Mutating a minibinder against an OspG kinase domain protein

The target was the kinase OspG kinase domain-containing protein from an unclassified Symbiopectobacterium.

Target sequence: MDTITLMKPDFPEHKVDFNVGKLIGEGTNGEVFIDADDNAYLIKIYLENEGESVAEVAKHEAEVFRRYYGEDAAMHLVDEEGVSYVRMYKIPGETLSSLPPGSLPNNAEEKFVDMFERLNKLGIMHNDLHSENVLWDSRSQSFFPIDINNIKEKFFNSDINEKIAINNYDQRNWASVLQCIAQKKSAITS

Starting binder sequence: MSDDEDSDELKKMLKKRFKKRLKEEGYDDKLDEAMEILDEAMDDFDDDDDDDDDDDDFIEKLAKEILEKFDDEISFILLGVIQKPRLKLAVER

Backbone model:
């Protein structure tokens, strides 16, 4: 169990200690740990990346996460050395890719379209949707997106040919995940 | 013949959804102009003599027309509208 001292970039005099728990996941952007003192939260540490500001990446991810999950859902933080973190809600559910056959209800596709509609109305074009970053929560009977880091303003800054390509890619991603959902509704191997 | 009636149903559904979404987003003052552009685009694609009458191809061509004819904010709204019927058609078939 490691203790890290974090602060908001705008309020460096207000320092808070966090105890970092179990490693939950890792990727190109960094590593994700559970908050040992409050398992409702995760803490993501952002690794140094040449050619891109790590602080801007972390800030952007927190902003998009808050747009979907609410103002209290995520916070961009830094340590005394300037390393960036995001403390965020642990979103309930299991990845779509990990669901056993027959685990989804008959109206699962409708629930998935509801998720699309909410993302769209919030100005979020996921742009990297796949079965490993969509969660199904059986308690709420809902799909939840994770790894949401693209918004309409980035899309608008693209030229027309790139906009067409991004839109086509996004539409194909949605269709592909919908096919995965249909497969997870299929007959149970018992 | 029967395919023409199915195409008309898709167009009617899209028109309803475009209108509803544009009103929800506060574009009442641009509604008539927007719908005229969309009607012309949908009619042009329906009259195309190409071999391929796939609904997915129609939606992709419409998406391109939307991106070319509308400003960024309206384009994003309209693209969201056409994606929902595409997903719903895949579910029902």
């Amino acid at each position: 169990m490691d203790t890290i001292t974090l602060m908001k970039p705008d309020f460096p005099e207000h320092k808070v200690d966090f105890n970092v728990g179990k490693l939950i996941g890792e990727g190109t952007n960094g590593e994700v740990f559970i908050d040992a003192d409050d398992n409702a939260y995760l803490i993501k540490i952002y690794l140094e990346n040449e050619g891109e500001s790590v602080a801007e990446v972390a800030k952007h991810e927190a902003e998009v996460f808050r747009r979907y999950y609410g103002e209290d859902a995520a916070m961009h933080l830094v340590d005394e050395e300037g390393v960036s973190y995001v403390r965020m809600y642990k979103i309930p559910g299991e990845t779509l890719s990990s669901l056993p056959p027959g685990s989804l209800p008959n109206n699962a596709e409708e629930k998935f379209v509801d998720m699309f509609e909410r993302l769209n109305k919030l100005g979020i074009m996921h742009n990297d949707l796949h079965s490993e970053n969509v969660l199904w929560d059986s308690r709420s009977q809902s799909f939840f997106p994770i790894d949401i880091n693209n918004i309409k303003e980035k899309f608008f800054n693209s030229d027309i040919n790139e906009k067409i390509a991004i839109n086509n890619y996004d539409q194909r991603n949605w269709a592909s995940v919908l096919q995965c959902i249909a497969q997870k509704k299929s007959a149970i191997t018992s | 013949m029967s395919d023409d009636e199915d195409s008309d149903e898709l167009k009617k559904m899209l028109k309803k959804r475009f209108k509803k979404r544009l009103k929800e987003e506060g574009y009442d003052d641009k509604l008539d102009e927007a719908m005229e552009i969309l009607d012309e685009a949908m009619d042009d694609f329906d009259d195309d003599d190409d071999d391929d009458d796939d609904d997915d191809d129609f939606i992709e061509k419409l998406a391109k027309e939307i991106l070319e004819k509308f400003d960024d904010e309206i384009s994003f709204i309209l693209l969201g509208v056409i994606q929902k019927p595409r997903l719903k058609l895949a579910v029902e078939r």

All structures here were modeled, so every effect on binding is a prediction and not a measurement.

Trial 1 changed the binder's R to K at position 21 and L to I at position 79. Predicted affinity decreased relative to the starting design. R21 had hydrogen bonded to the target's N120 and rested against K121, whereas lysine held no lasting contact. L79 had packed against target F155 and N167, but isoleucine only grazed N167. Either loss could have mattered, and the starting design remained the current lead.

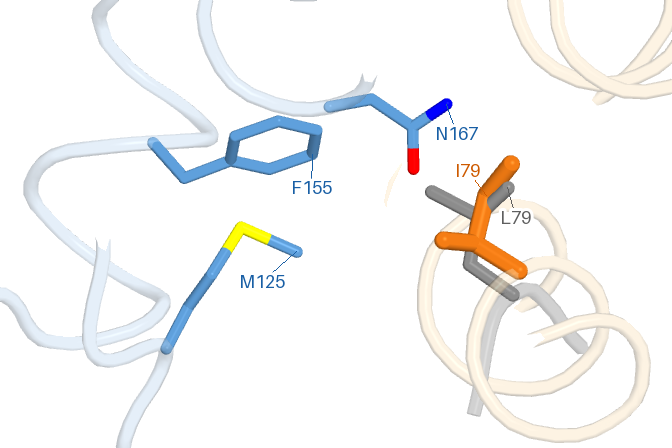
L to I at binder position 79 near target M125, F155 and N167, with the old side chain gray, the new one orange and target residues blue. Here and below, any dashes link polar atoms that lie close in one sampled model; only those that persist from model to model count as bonds in the text.

Trial 2 introduced A to L at position 63, in the binder's third helix, and predicted affinity rose. Both side chains only brushed target N167, so the local contact did not explain the gain. The benefit may have been indirect, since binder R17 gained a salt bridge to target E117, E68 reached target I160, and the F76 backbone hydrogen bonded to target N120. This became the current lead.

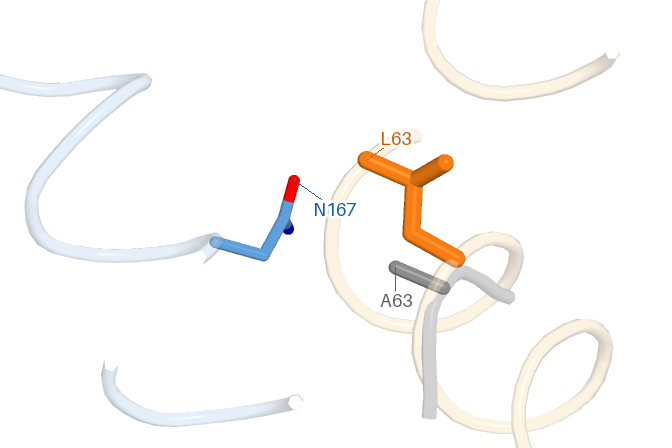
A to L at binder position 63, beside target N167.

Given Q to A at position 83 and L to A at position 87, the trial 3 variant was expected to surpass the current lead. In the fourth helix, A83 kept the glutamine's contacts with target F116 and W174, while A87 only skimmed the surface where leucine had pressed on target E109, E110 and V113. Binder A90 and V91 gained packing on target L178 and E109, respectively. Smaller side chains may have let the helix settle better. Both mutations were carried forward.

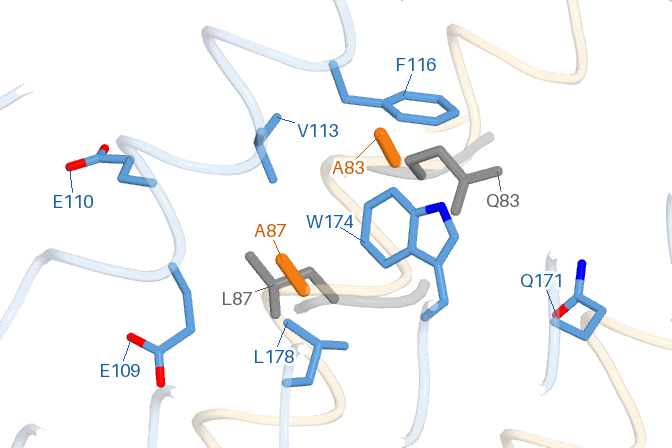
Q to A at binder position 83 and L to A at position 87, with target E109, E110, V113, F116, Q171, W174 and L178.

With L to F at position 79 and K to F at position 84, the trial 4 binder was predicted to bind less strongly. F79 added target N167 to the existing F155 contact, and F84 packed on target V113, which lysine had hardly reached. However, binder L63 lost target Q171 and A90 lost L178, perhaps because the added bulk disturbed neighboring packing. Neither mutation was kept.

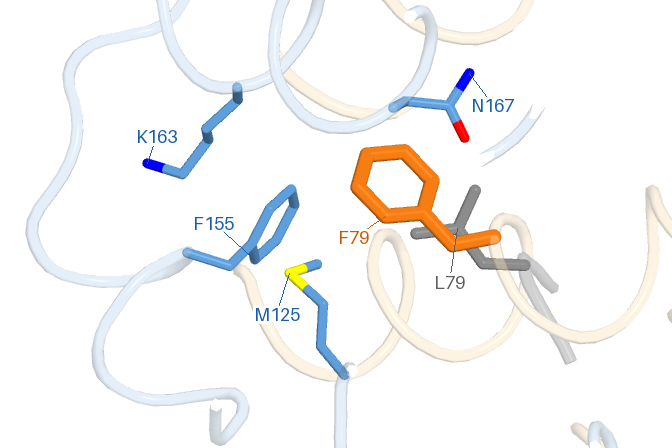
L to F at binder position 79, with target M125, F155, K163 and N167.

In trial 5, the binder carrying L to Y at position 67 bound comparably to the current lead in the model. Leucine had touched target F155, I164 and N167; tyrosine traded N167 for I160 and K163. This largely nonpolar patch apparently accommodated a ring without rewarding it, and L67 stayed.

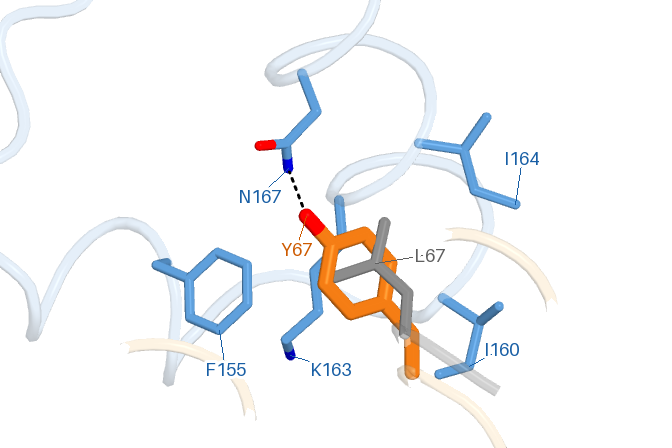
L to Y at binder position 67, with target F155, I160, K163, I164 and N167.

Trial 6 changed D to N at position 72, and predicted affinity was maintained. Asparagine still lay against target F156 but, being neutral, gave up the salt bridge to target K163. That charge pair seemed dispensable. The current lead was unchanged.

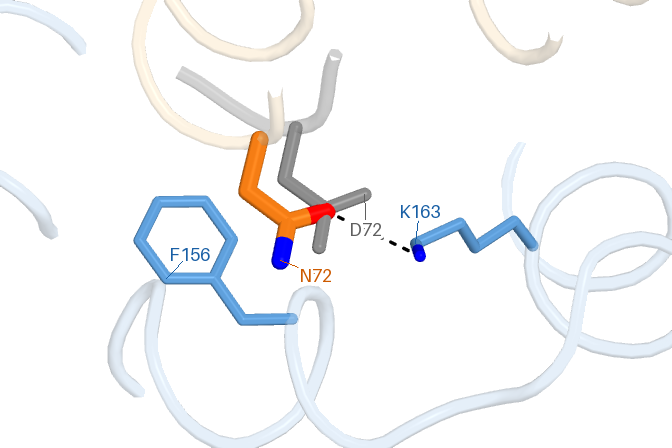
D to N at binder position 72, with target F156 and K163.

Trial 7 introduced E to Q at position 25 and G to N at position 80, and predicted affinity fell sharply. Q25 grazed target N120 and K121, where glutamate had made no stable contact, and N80 packed against target F116 and N120, which glycine had only approached. The binder also shifted on the target, losing the contacts of its R17 with E117 and its R21 with K121. That displacement may have outweighed the new packing, and the pair was dropped.

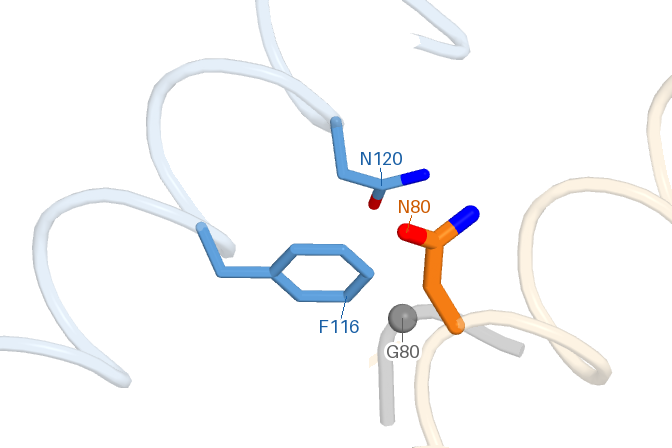
G to N at binder position 80, with target F116 and N120.

Given L to Q at position 63 and V to E at position 91, the trial 8 variant was expected to fall short of the current lead. Q63 replaced packing on target N167 and Q171 with hydrogen bonds to N167 and N168. V91 had rested on target E109, but E91 made no lasting contact, plausibly because like charges repel. The binder shifted again, and neither mutation was kept.

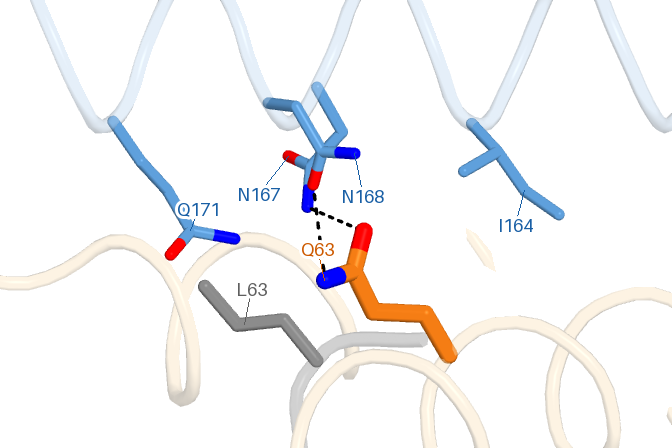
L to Q at binder position 63, with target I164, N167, N168 and Q171.

With L to Y at position 67 and K to F at position 84, the trial 9 binder was predicted to bind about as strongly as the current lead. Y67 hydrogen bonded to target N167, and F84 spread across the hydrophobic target residues V113, W174 and L178. Binder R86 and A90 lost their own contacts with W174 and L178, so the ring may simply have taken over their share. The current lead stood.

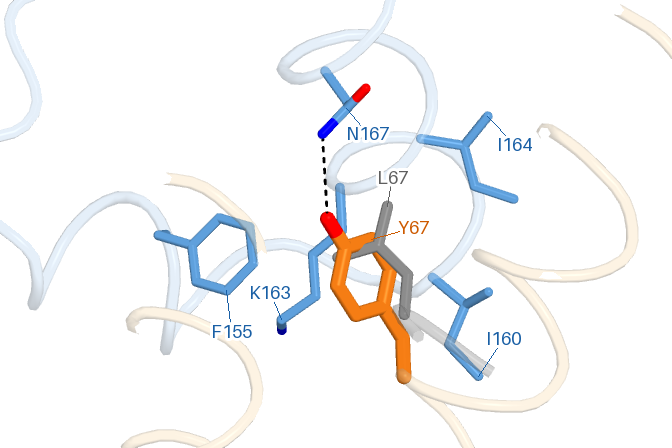
L to Y at binder position 67, shown with target F155, I160, K163, I164 and N167.

In trial 10, the binder carrying R to N at position 17 and I to F at position 77 compared very unfavorably with the current lead in predicted binding. Short, neutral N17 could not replace arginine's salt bridge to target E117. F77, like isoleucine, only brushed target N120, and binder E73 lost its salt bridge to target K152. The missing charge pairs were a plausible cause, though the mutations were not tested separately. Both were discarded.

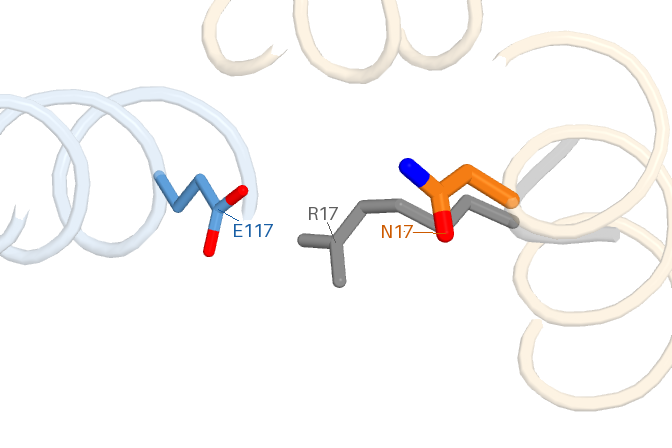
R to N at binder position 17, with target E117.

Trial 11 combined D to N at position 72 with G to N at position 80, and predicted affinity increased. N72 replaced the salt bridge with hydrogen bonds to target K163 and the F156 backbone. N80 filled space beside target F116 and N120 and hydrogen bonded to the F116 backbone, while binder R21 gained a salt bridge to target E117. Amides suit exposed backbone because they both donate and accept hydrogen bonds. Since N72 alone had made little difference and N80 had appeared in the poor trial 7 variant, the benefit seemed to depend on context. This pair entered the current lead.

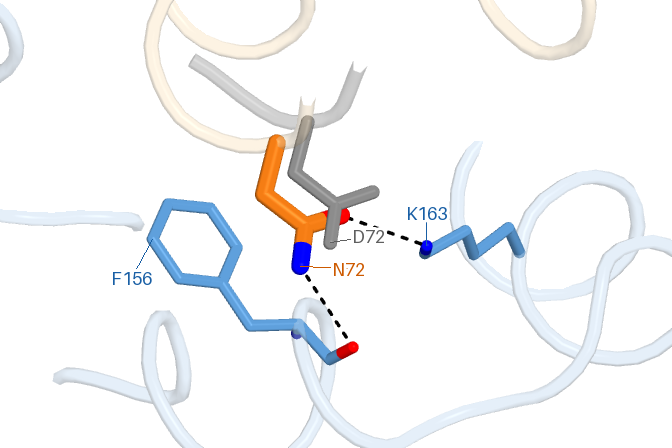
D to N at binder position 72, shown beside target F156 and K163.

Trial 12 introduced E to Q at position 25 and D to E at position 28, and predicted affinity held steady. Q25 leaned more fully on target K121 than glutamate had, and position 28 had no regular target contact in either form. Q25 was therefore tolerated here, suggesting that it alone did not explain trial 7. Neither mutation was adopted.

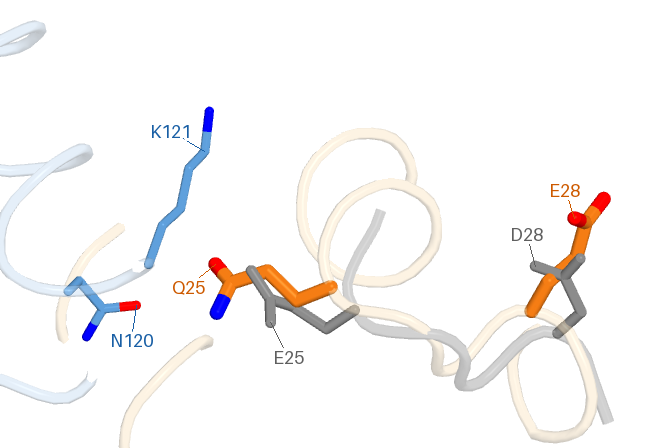
E to Q at binder position 25 and D to E at position 28, with target N120 and K121.

Given R to M at position 21, the trial 13 variant was expected to fall far short of the current lead. Arginine had formed a salt bridge with target E117, hydrogen bonded to N120 and packed along K121 despite their shared charge. Methionine kept none of this, and binder E24 lost its salt bridge to K121. Lysine had also lost contact in trial 1, so the reach and hydrogen bonding of arginine probably mattered along with its charge. R21 stayed.

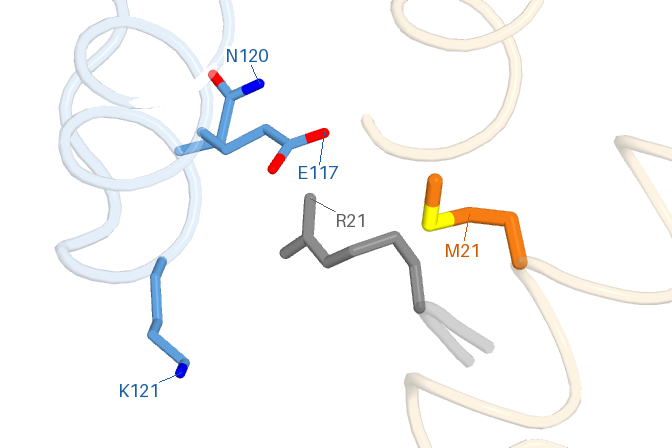
R to M at binder position 21, with target E117, N120 and K121.

With A to N at position 87 and A to L at position 90, the trial 14 binder was predicted to bind much less strongly. N87 kept target W174 and added A175, but L90 lost alanine's contact with target Q171. Farther away, binder R21 separated from target E117. Larger side chains may have fitted poorly along this part of the helix, and both alanines were retained.

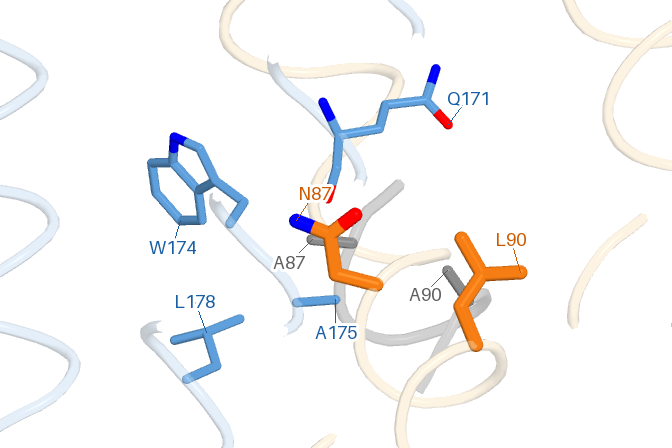
A to N at binder position 87 and A to L at position 90, with target Q171, W174, A175 and L178.

In trial 15, the binder carrying L to F at position 63 and A to K at position 90 bound far worse than the current lead in the model. F63 extended beyond target N167 to F155 and I164, but K90 lost Q171, as L90 had. The salt bridge from binder R21 to target E117 disappeared too. This again hinted that position 90 needed a small residue, though F63 could have shared the blame. The pair was rejected.

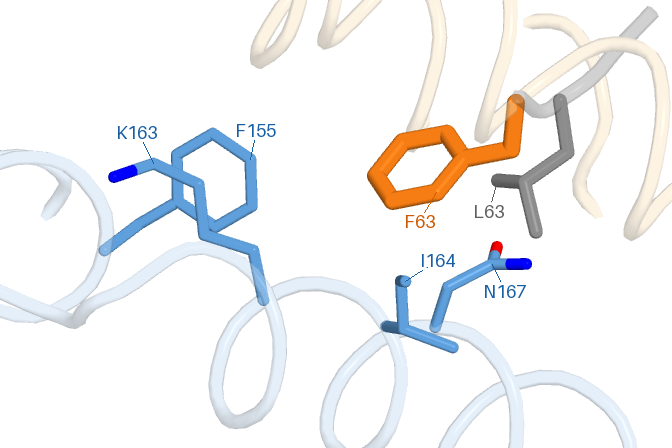
L to F at binder position 63, with target F155, K163, I164 and N167.

Trial 16 changed L to Y at position 67 and L to F at position 79, and predicted affinity decreased. Y67 hydrogen bonded to target N167, and F79 reached past target F155 to M125, I166, N167 and D170. Binder R21, however, lost its bonds to target E117 and N120. Y67 had been tolerated earlier and both F79 variants fared worse, which cast suspicion on F79 without isolating it. Neither mutation was kept.

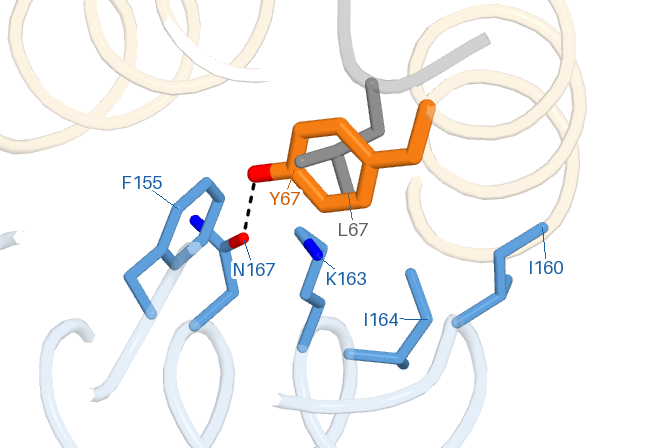
L to Y at binder position 67, drawn with target F155, I160, K163, I164 and N167.

The best design was that of trial 11, carrying L63, N72, N80, A83 and A87. It was predicted to bind far better than the starting design, with a confidently modeled interface.

Final binder sequence: MSDDEDSDELKKMLKKRFKKRLKEEGYDDKLDEAMEILDEAMDDFDDDDDDDDDDDDFIEKLLKEILEKFDNEISFILLNVIAKPRAKLAVER

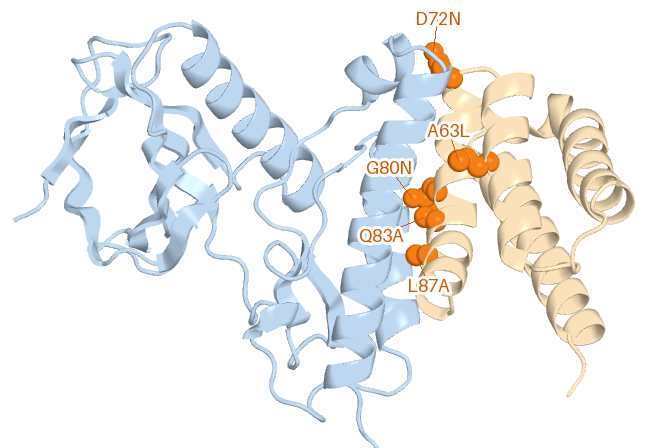
The whole final complex, with the target pale blue, the binder pale orange and side chains that differ from the start as orange spheres.

For this target, the predictions favored a binder whose fourth helix carried most of the interface. Its F76, never mutated, lay among target N120, G123, I124, M125, K152 and F156, with E73 pairing with K152. Leucines suited binder positions 63, 67 and 79, facing the target surface from F155 to N167. Asparagines at binder positions 72 and 80 were favored together, bonding to the backbone of target F156 and F116. Small alanines suited binder positions 83, 87 and 90, against target F116, W174 and Q171. From the first helix, the models favored arginine at position 21, engaging target E117 and N120.

The predictions argued most directly against replacing binder R21. From paired mutations, they also cautioned against losing R17, enlarging A90, placing a ring at position 79, or making positions 63 and 91 polar. Added aromatic contacts brought no predicted gain, and often came with the loss of contacts elsewhere.